Nanobody edits against S100 calcium binding protein A13

Target, S100 calcium binding protein A13: MAAEPLTELELAIETVVTTFFTFAKQEGQKGSLSTREFKELVTQQLPHLLKDVGSLDEKMKSLDINQDSELKFNEYWRLIGELAKEMKKKKGRKK

Starting nanobody, numbered sequentially along the chain: QVQLQESGGGLVQAGGSLRLSCAASGSSFSTLIMGWYRQAPGKQRELVAVIDRVITLYADSVKGRFTISRDNAKNTVYLQMDSLRPEDTAVYYCNADRPLFDLTEYWGQGTQVTVSS

In silico complex, binder last:
Amino acid sequence: MAAEPLTELELAIETVVTTFFTFAKQEGQKGSLSTREFKELVTQQLPHLLKDVGSLDEKMKSLDINQDSELKFNEYWRLIGELAKEMKKKKGRKK
Amino acid sequence: QVQLQESGGGLVQAGGSLRLSCAASGSSFSTLIMGWYRQAPGKQRELVAVIDRVITLYADSVKGRFTISRDNAKNTVYLQMDSLRPEDTAVYYCNADRPLFDLTEYWGQGTQVTVSS
Repeated sequence: MAAEPLTELELAIETVVTTFFTFAKQEGQKGSLSTREFKELVTQQLPHLLKDVGSLDEKMKSLDINQDSELKFNEYWRLIGELAKEMKKKKGRKK
Repeated sequence: QVQLQESGGGLVQAGGSLRLSCAASGSSFSTLIMGWYRQAPGKQRELVAVIDRVITLYADSVKGRFTISRDNAKNTVYLQMDSLRPEDTAVYYCNADRPLFDLTEYWGQGTQVTVSS
């Protein structure tokens, strides 16, 4: 039985997931992003969507629920959802 | 399960080049996050480079000199090492991770790279 290729939407979801873990491999705990890894991920992979967010340190703190300077996958996923909502707002605004 | 076999290590003079290969067997190769780590005597293992489907990352100490790449048809990841320095001397390990399972990392046995001055 041959495996069928992922659809474009499935590939997009996989990309969101693998991006987190790829950056998390660099230091510390592999299941979370350090502050450095978070900043690197944002600057390399989200430069257009987080351009106007202000301090990345403050953004990290707002996402990091238990304030241990590590961002877990669920907290990262919340950022992804916020970005998707912002994209919808910009696309839907016409008068 | 994933099994990893490194090759291509050896002795090379400073300024030279070497290409490491890591052949993977077992699970589907294209979904793996693949990487190269190195460990010099008395030092902790450190990340050298990592590659997934779309992203490559490098340690600052090797940027511009090393290139990670992969060939999905051959289930192989490569590390092209140019402008080698004596401080690049280490055992180089291939590593694989499956993010969708988050169960285990897989490691090769290591291959020695020695750069003489």

All structures here, and all gains, losses and ties in binding, are computed estimates rather than measurements.

Trial 1. V50N with E105Q gets a strongly unfavorable call for predicted binding, so the starting design remains the current lead. In that design, CDR2 residue V50 rests against target T22 and K25, while CDR3 residue E105 forms salt bridges with target K25 and K30. The variant has no reliable placement on the target. Making a packing residue polar and removing the charge that pairs with the lysines could each be costly.

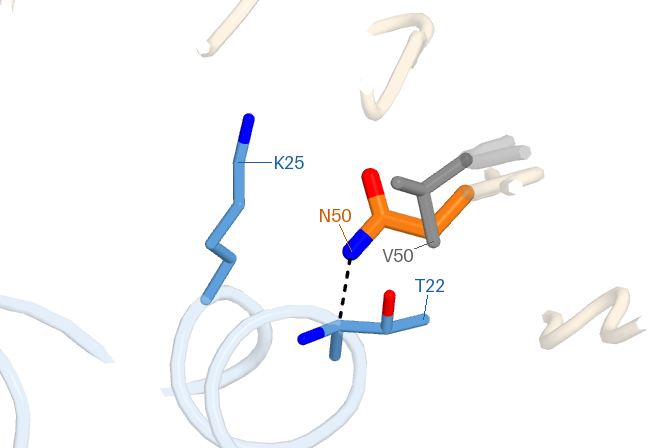
Binder edit V50N beside target T22 and K25, with the old side chain gray, the new one orange and target residues blue. The close-ups each come from a single predicted structure, whose polar contacts are dashed; the description keeps to bonds found in a majority of the models.

Trial 2. With R53Y, N95I and D97S, predicted binding is greatly diminished. R53 in CDR2 lies against target L11 and hydrogen bonds to T15. In CDR3, N95 hydrogen bonds to target K25 and D97 grazes it. Isoleucine cannot make that side-chain bond and serine has no charge, so poorer company for K25 may be part of the problem. The model finds no convincing complex to check this against.

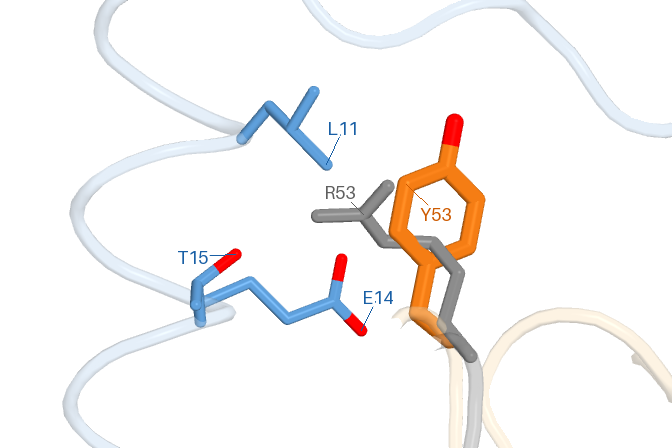
Binder edit R53Y near target L11, E14 and T15.

Trial 3. In this model, T31S, L57Y and D97K appear to leave the binder much worse at binding. T31 in CDR1 only brushes target E14, but L57 in CDR2 sits against target T22, F23 and Q26. The variant's position is uncertain. Tyrosine may fit poorly in the leucine's space, and K97 would put a positive charge beside target K25.

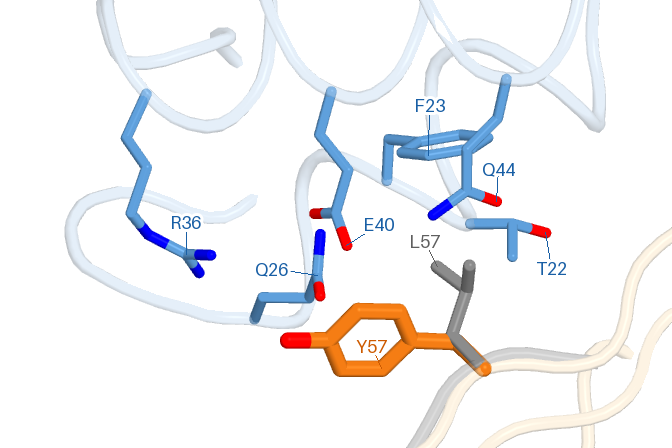
Binder edit L57Y near target T22, F23 and Q26, with the variant laid onto the earlier design's pose.

Trial 4. The computed call on I33Y, L57M and D97G is strongly unfavorable, with no dependable binding geometry. I33 in CDR1 normally nestles against target F21, T22 and K25, where a tyrosine ring would need more room. Methionine keeps position 57 hydrophobic but changes its shape, and glycine removes the acid near target K25. Any of the three could be responsible.

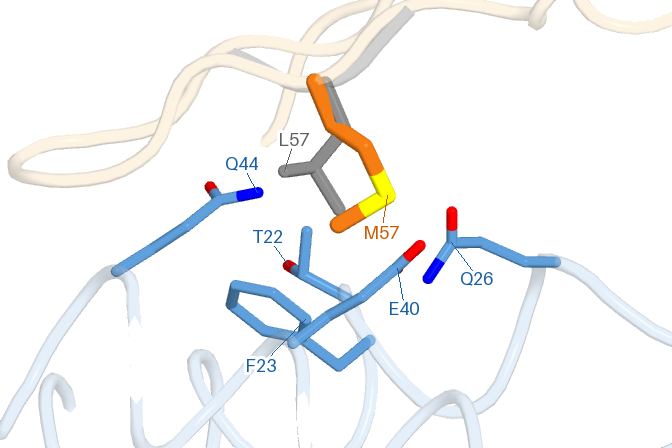
Binder edit L57M near target T22, F23 and Q26.

Trial 5. V50H, N95W and E105D sharply diminish predicted binding. All three original residues contact target K25. The edits bring two rings into that neighborhood and shorten the acid that reaches target K25 and K30. Crowding and lost reach are reasonable guesses, though the model cannot place this variant with confidence.

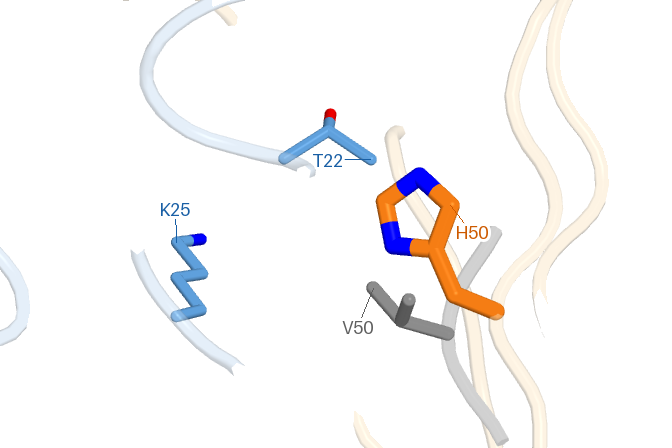
Binder edit V50H beside target T22 and K25.

Trial 6. S28G and T31H, both in CDR1, appear to make the modelled binder better, and this becomes the current lead. Where T31 merely grazed target E14, H31 lies against L6 and E14 and hydrogen bonds to E14. Histidine suits such a spot because it offers both a flat packing surface and a hydrogen bond donor. Binder R53 also gains a salt bridge to E14, while I33 loses touch with target T22. Position 28 has no steady contact either way, so H31 is the likelier contributor, although glycine could affect the loop.

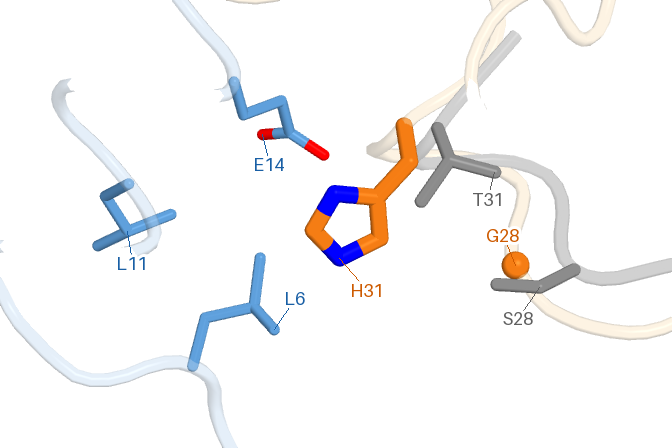
Binder edits T31H and S28G, with target L6, L11 and E14.

Trial 7. For I33E with L100R, the binding prediction is strongly unfavorable. In the current lead, I33 contacts target T18, F21 and K25, and L100 in CDR3 contacts target E14 and V17. Opposite charges are available nearby for both new residues, yet no credible complex emerges. Possibly these sites need nonpolar packing more than they need a charge pair.

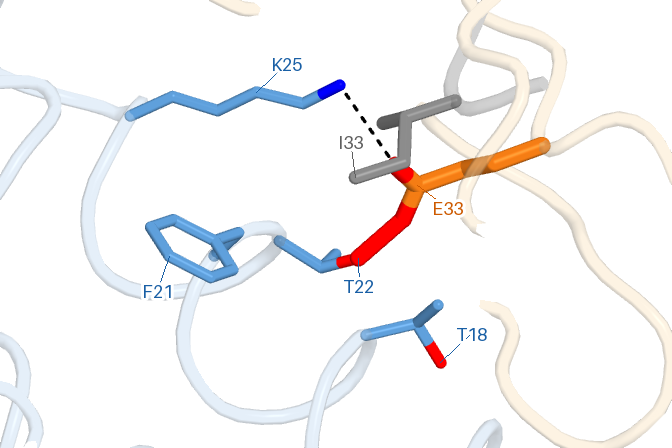
Binder edit I33E among target T18, F21, T22 and K25.

Trial 8. With L57K, N95S and P99L, expected binding falls steeply. Lysine introduces a charge where L57 covers target F23 and its neighbors, and serine may be too short to keep the N95 hydrogen bond to target K25. P99L changes a CDR3 residue resting on target F21 and loosens the backbone. With no trustworthy pose, these effects cannot be separated.

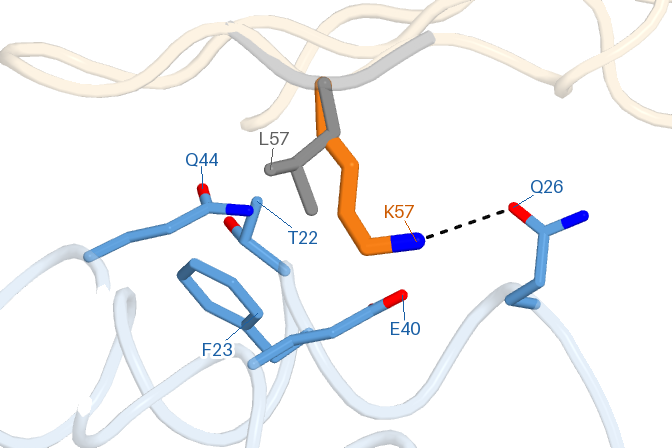
Binder edit L57K near target T22, F23 and Q26.

Trial 9. In this model, H31R, V54H and I55H leave the binder worse at binding. R31 still lies against target L6 and E14 but lacks the hydrogen bond to E14. In CDR2, H54 turns a glancing contact with target T15 into packing and a hydrogen bond, while binder R53 loses its own bond to T15. H55 keeps target T19, F23 and Q45 and hydrogen bonds to Q45, but gives up T22. The new polar contacts apparently do not make up for what is lost.

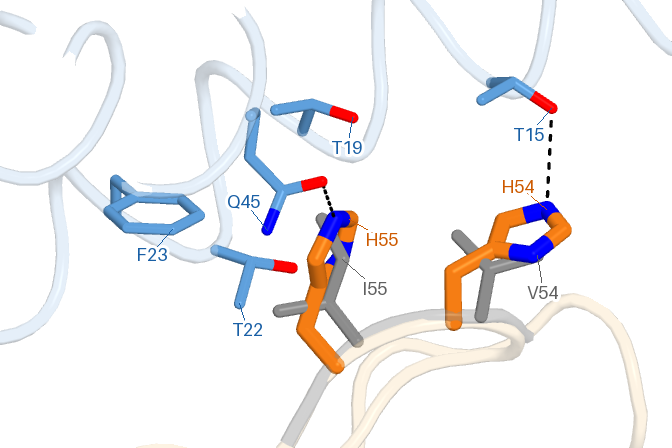
Binder edits I55H and V54H, with target T15, T19, T22, F23 and Q45.

Trial 10. H31F, I33V and N95H are called strongly unfavorable for predicted binding, and the variant has no well-defined pose. Phenylalanine keeps a ring at position 31 but cannot hydrogen bond to target E14. Valine trims the side chain that meets target T18, F21 and K25, and histidine changes the geometry of the K25 partner at position 95. Several modest mismatches may be adding up.

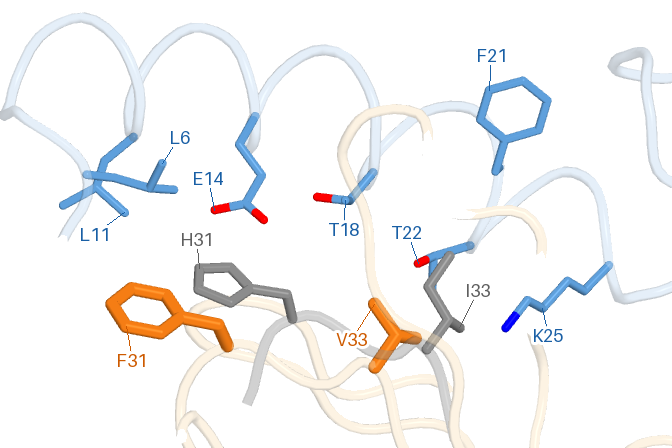
Binder edits H31F and I33V, with target L6, E14, T18, F21 and K25.

Trial 11. With I33L, L100I and E105T, computed binding is greatly diminished. The first two only move a branch point, in side chains that face target T18, F21 and K25, and target E14 and V17, respectively. E105T is the larger chemical change, removing the acid paired with target K25 and K30. That makes it a suspect, but the complex is too uncertain to clear the other two.

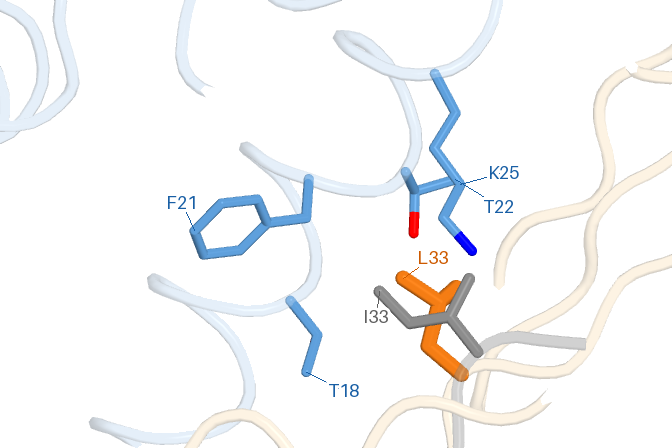
Binder edit I33L among target T18, F21, T22 and K25.

Trial 12. V54H, P99V and T104R appear to improve binding in the model, and all three go into the current lead. H54 again packs and hydrogen bonds at target T15. P99 touched only target F21, whereas V99 also reaches V17 and T18, suggesting that a small branched side chain fits this face of the helix. R104 in CDR3, like T104, makes no lasting contact. Binder I33 regains target T22, and framework Y37 meets target K25. Since V54H also appeared in trial 9, that loss more likely came from H31R or I55H.

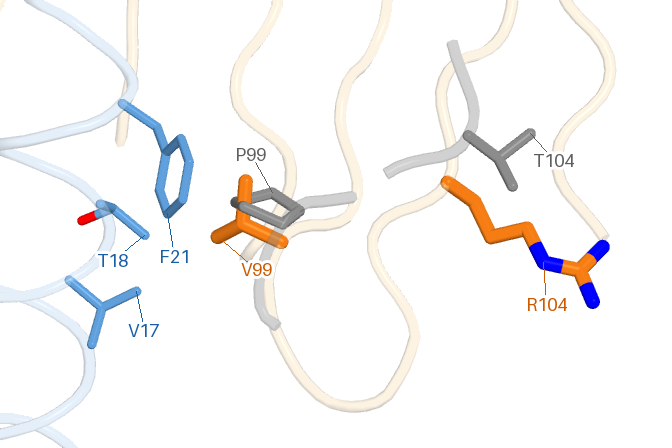
Binder edits P99V and T104R, with target V17, T18 and F21.

Trial 13. The predicted effect of S30E, R98D and L100I is favorable, making this the current lead. L100 had been touching only target E14, while I100 spans E14, V17 and T18. E30 in CDR1 just brushes target E14, and position 98 in CDR3 stays out of steady contact. Binder F101 now meets target L6 and D97 settles against K25. Against that, binder I33 loses target T22, Y37 and N95 lose their K25 contacts, and framework K63 comes near the like-charged target R36. Broader packing by I100 is a plausible source of the gain, although the same edit was part of the loss in trial 11, with different companions.

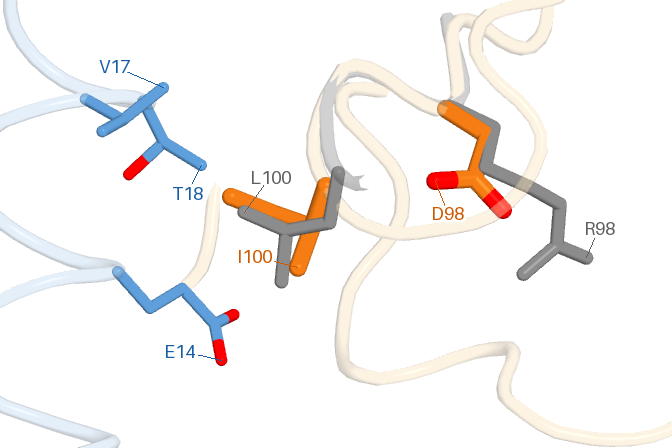
Binder edits L100I and R98D, with target E14, V17 and T18.

Trial 14. I33Q, D97S and I100R cut predicted binding sharply. D97 by now both packs against target K25 and forms a salt bridge with it, which serine cannot reproduce. The other edits replace the isoleucines on either side of target T18 with polar or charged side chains. No reliable pose results, as with the similar changes in trial 7.

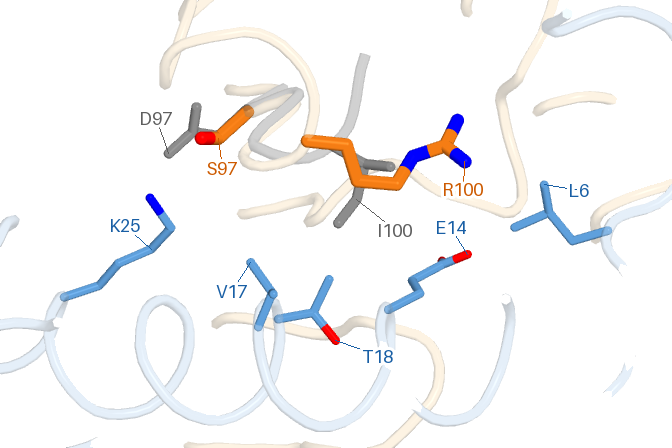
Binder edits I100R and D97S near target E14, V17, T18 and K25, with the variant laid onto the earlier design's pose.

Trial 15. In this model, I33S and I55V make the binder far worse at binding. I33 lay against target T18, F21 and K25, but S33 only skims T22 and K25. V55 keeps target T22 and F23 but no longer reaches T19 or Q45. Binder D52 also stops packing on T22. Both edits shrink a side chain, and the lost coverage probably outweighs any relief from binder K63 moving away from target R36.

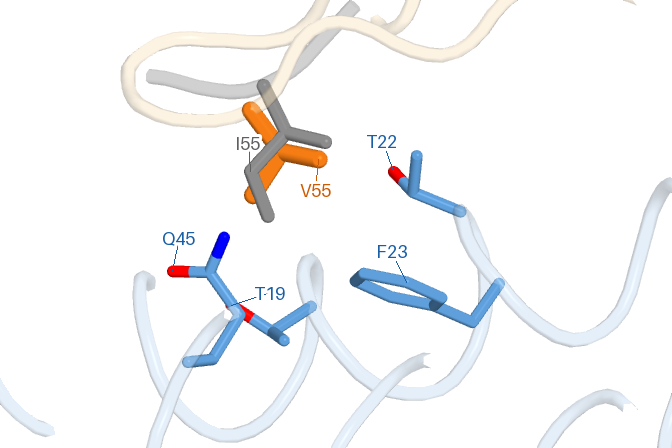
Binder edit I55V among target T19, T22, F23 and Q45.

Trial 16. E30S, H31S and D102S get a neutral call for predicted binding, and the current lead is kept. S31 still hydrogen bonds to target E14 but gives up the histidine's packing on L6 and E14. Position 30 grazes E14 as before, and position 102 in CDR3 has no steady contact in either form. In this background, the hydrogen bond may matter more than the ring.

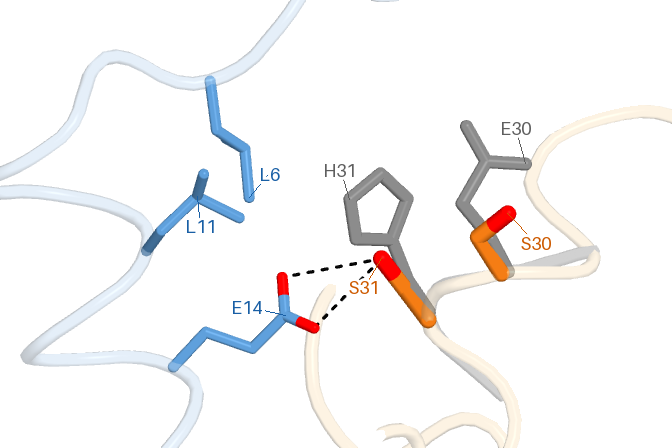
Binder edits H31S and E30S, with target L6, L11 and E14.

Trial 17. With D52S, D97E and I100Y, modelled binding is greatly diminished. S52 in CDR2 keeps the hydrogen bond to target T22 but loses the packing, while E97 preserves the contacts with target K25. Y100 leaves target E14, V17 and T18 for L6. Binder V99 loses target T18, and F101 loses L6. Binder N95 and E105 regain contacts with the target lysines, and K63 moves away from target R36, but these apparently cannot offset the thinner packing along the helix.

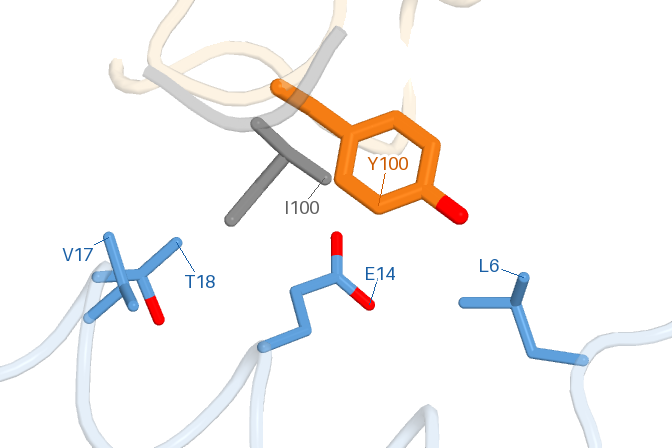
Binder edit I100Y near target L6, E14, V17 and T18.

Trial 18. I55T, I100Y and F101L appear to leave the modelled binder worse at binding. T55 retains only target F23, losing T19, T22 and Q45. Y100 packs and hydrogen bonds at target E14 but misses V17 and T18, and L101 in CDR3 loses target L6. Binder N95 regains its bond to target K25 and L103 meets F21, while L47 and D97 stop packing on K25 and V99 leaves F21. Again, added hydrogen bonds seem a poor trade for close packing.

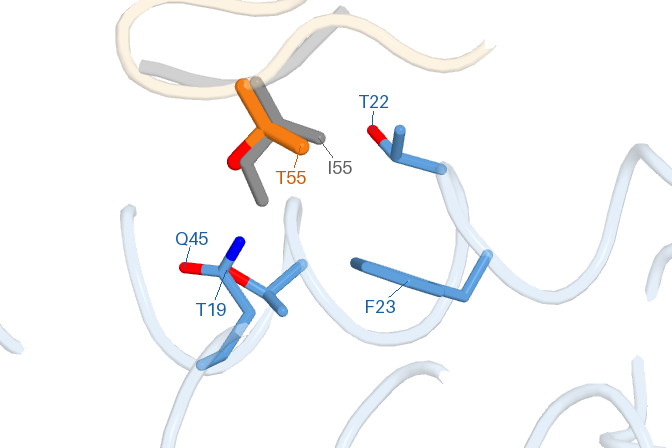
Binder edit I55T among target T19, T22, F23 and Q45.

The best design overall comes from trial 13 and carries S28G, S30E, T31H, V54H, R98D, P99V, L100I and T104R. Its predicted binding is far better than the start's, with moderate confidence in the modelled interface.

Final nanobody: QVQLQESGGGLVQAGGSLRLSCAASGSGFEHLIMGWYRQAPGKQRELVAVIDRHITLYADSVKGRFTISRDNAKNTVYLQMDSLRPEDTAVYYCNADDVIFDLREYWGQGTQVTVSS

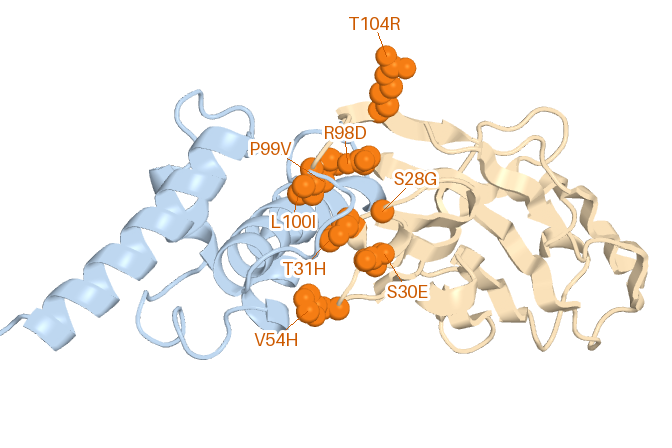
The whole final complex, with the target pale blue, the binder pale orange and side chains that differ from the start as orange spheres.

For this target, the predictions favor compact, branched hydrophobic side chains along the helix running from E14 to Q26. Binder V99 and I100 cover the region of target V17, T18 and F21, with I33 alongside. Binder V50, I55 and L57 surround target T22 and F23, framework L47 meets K25 and Q26, and F101 reaches L6. Every variant that changed position 33, 50, 55 or 57 fared worse, though always with other edits present, so no single requirement is proven.

Around that core, the predictions favor hydrogen bonding side chains: histidine, or apparently serine, at position 31 for target E14, R53 and H54 for target T15, and D52 for target T22. Acids suit the target's basic residues, with binder D97 paired to K25, E105 to K30 and framework D60 to R36. N95 is also worth keeping, since every variant that replaced it lost heavily.

The models argue against shrinking I33 or I55, putting charges into the hydrophobic positions, using arginine or tyrosine at position 100, and removing the acids facing the target's lysines. They give little reason to accept a new hydrogen bond at the expense of packing on the helix.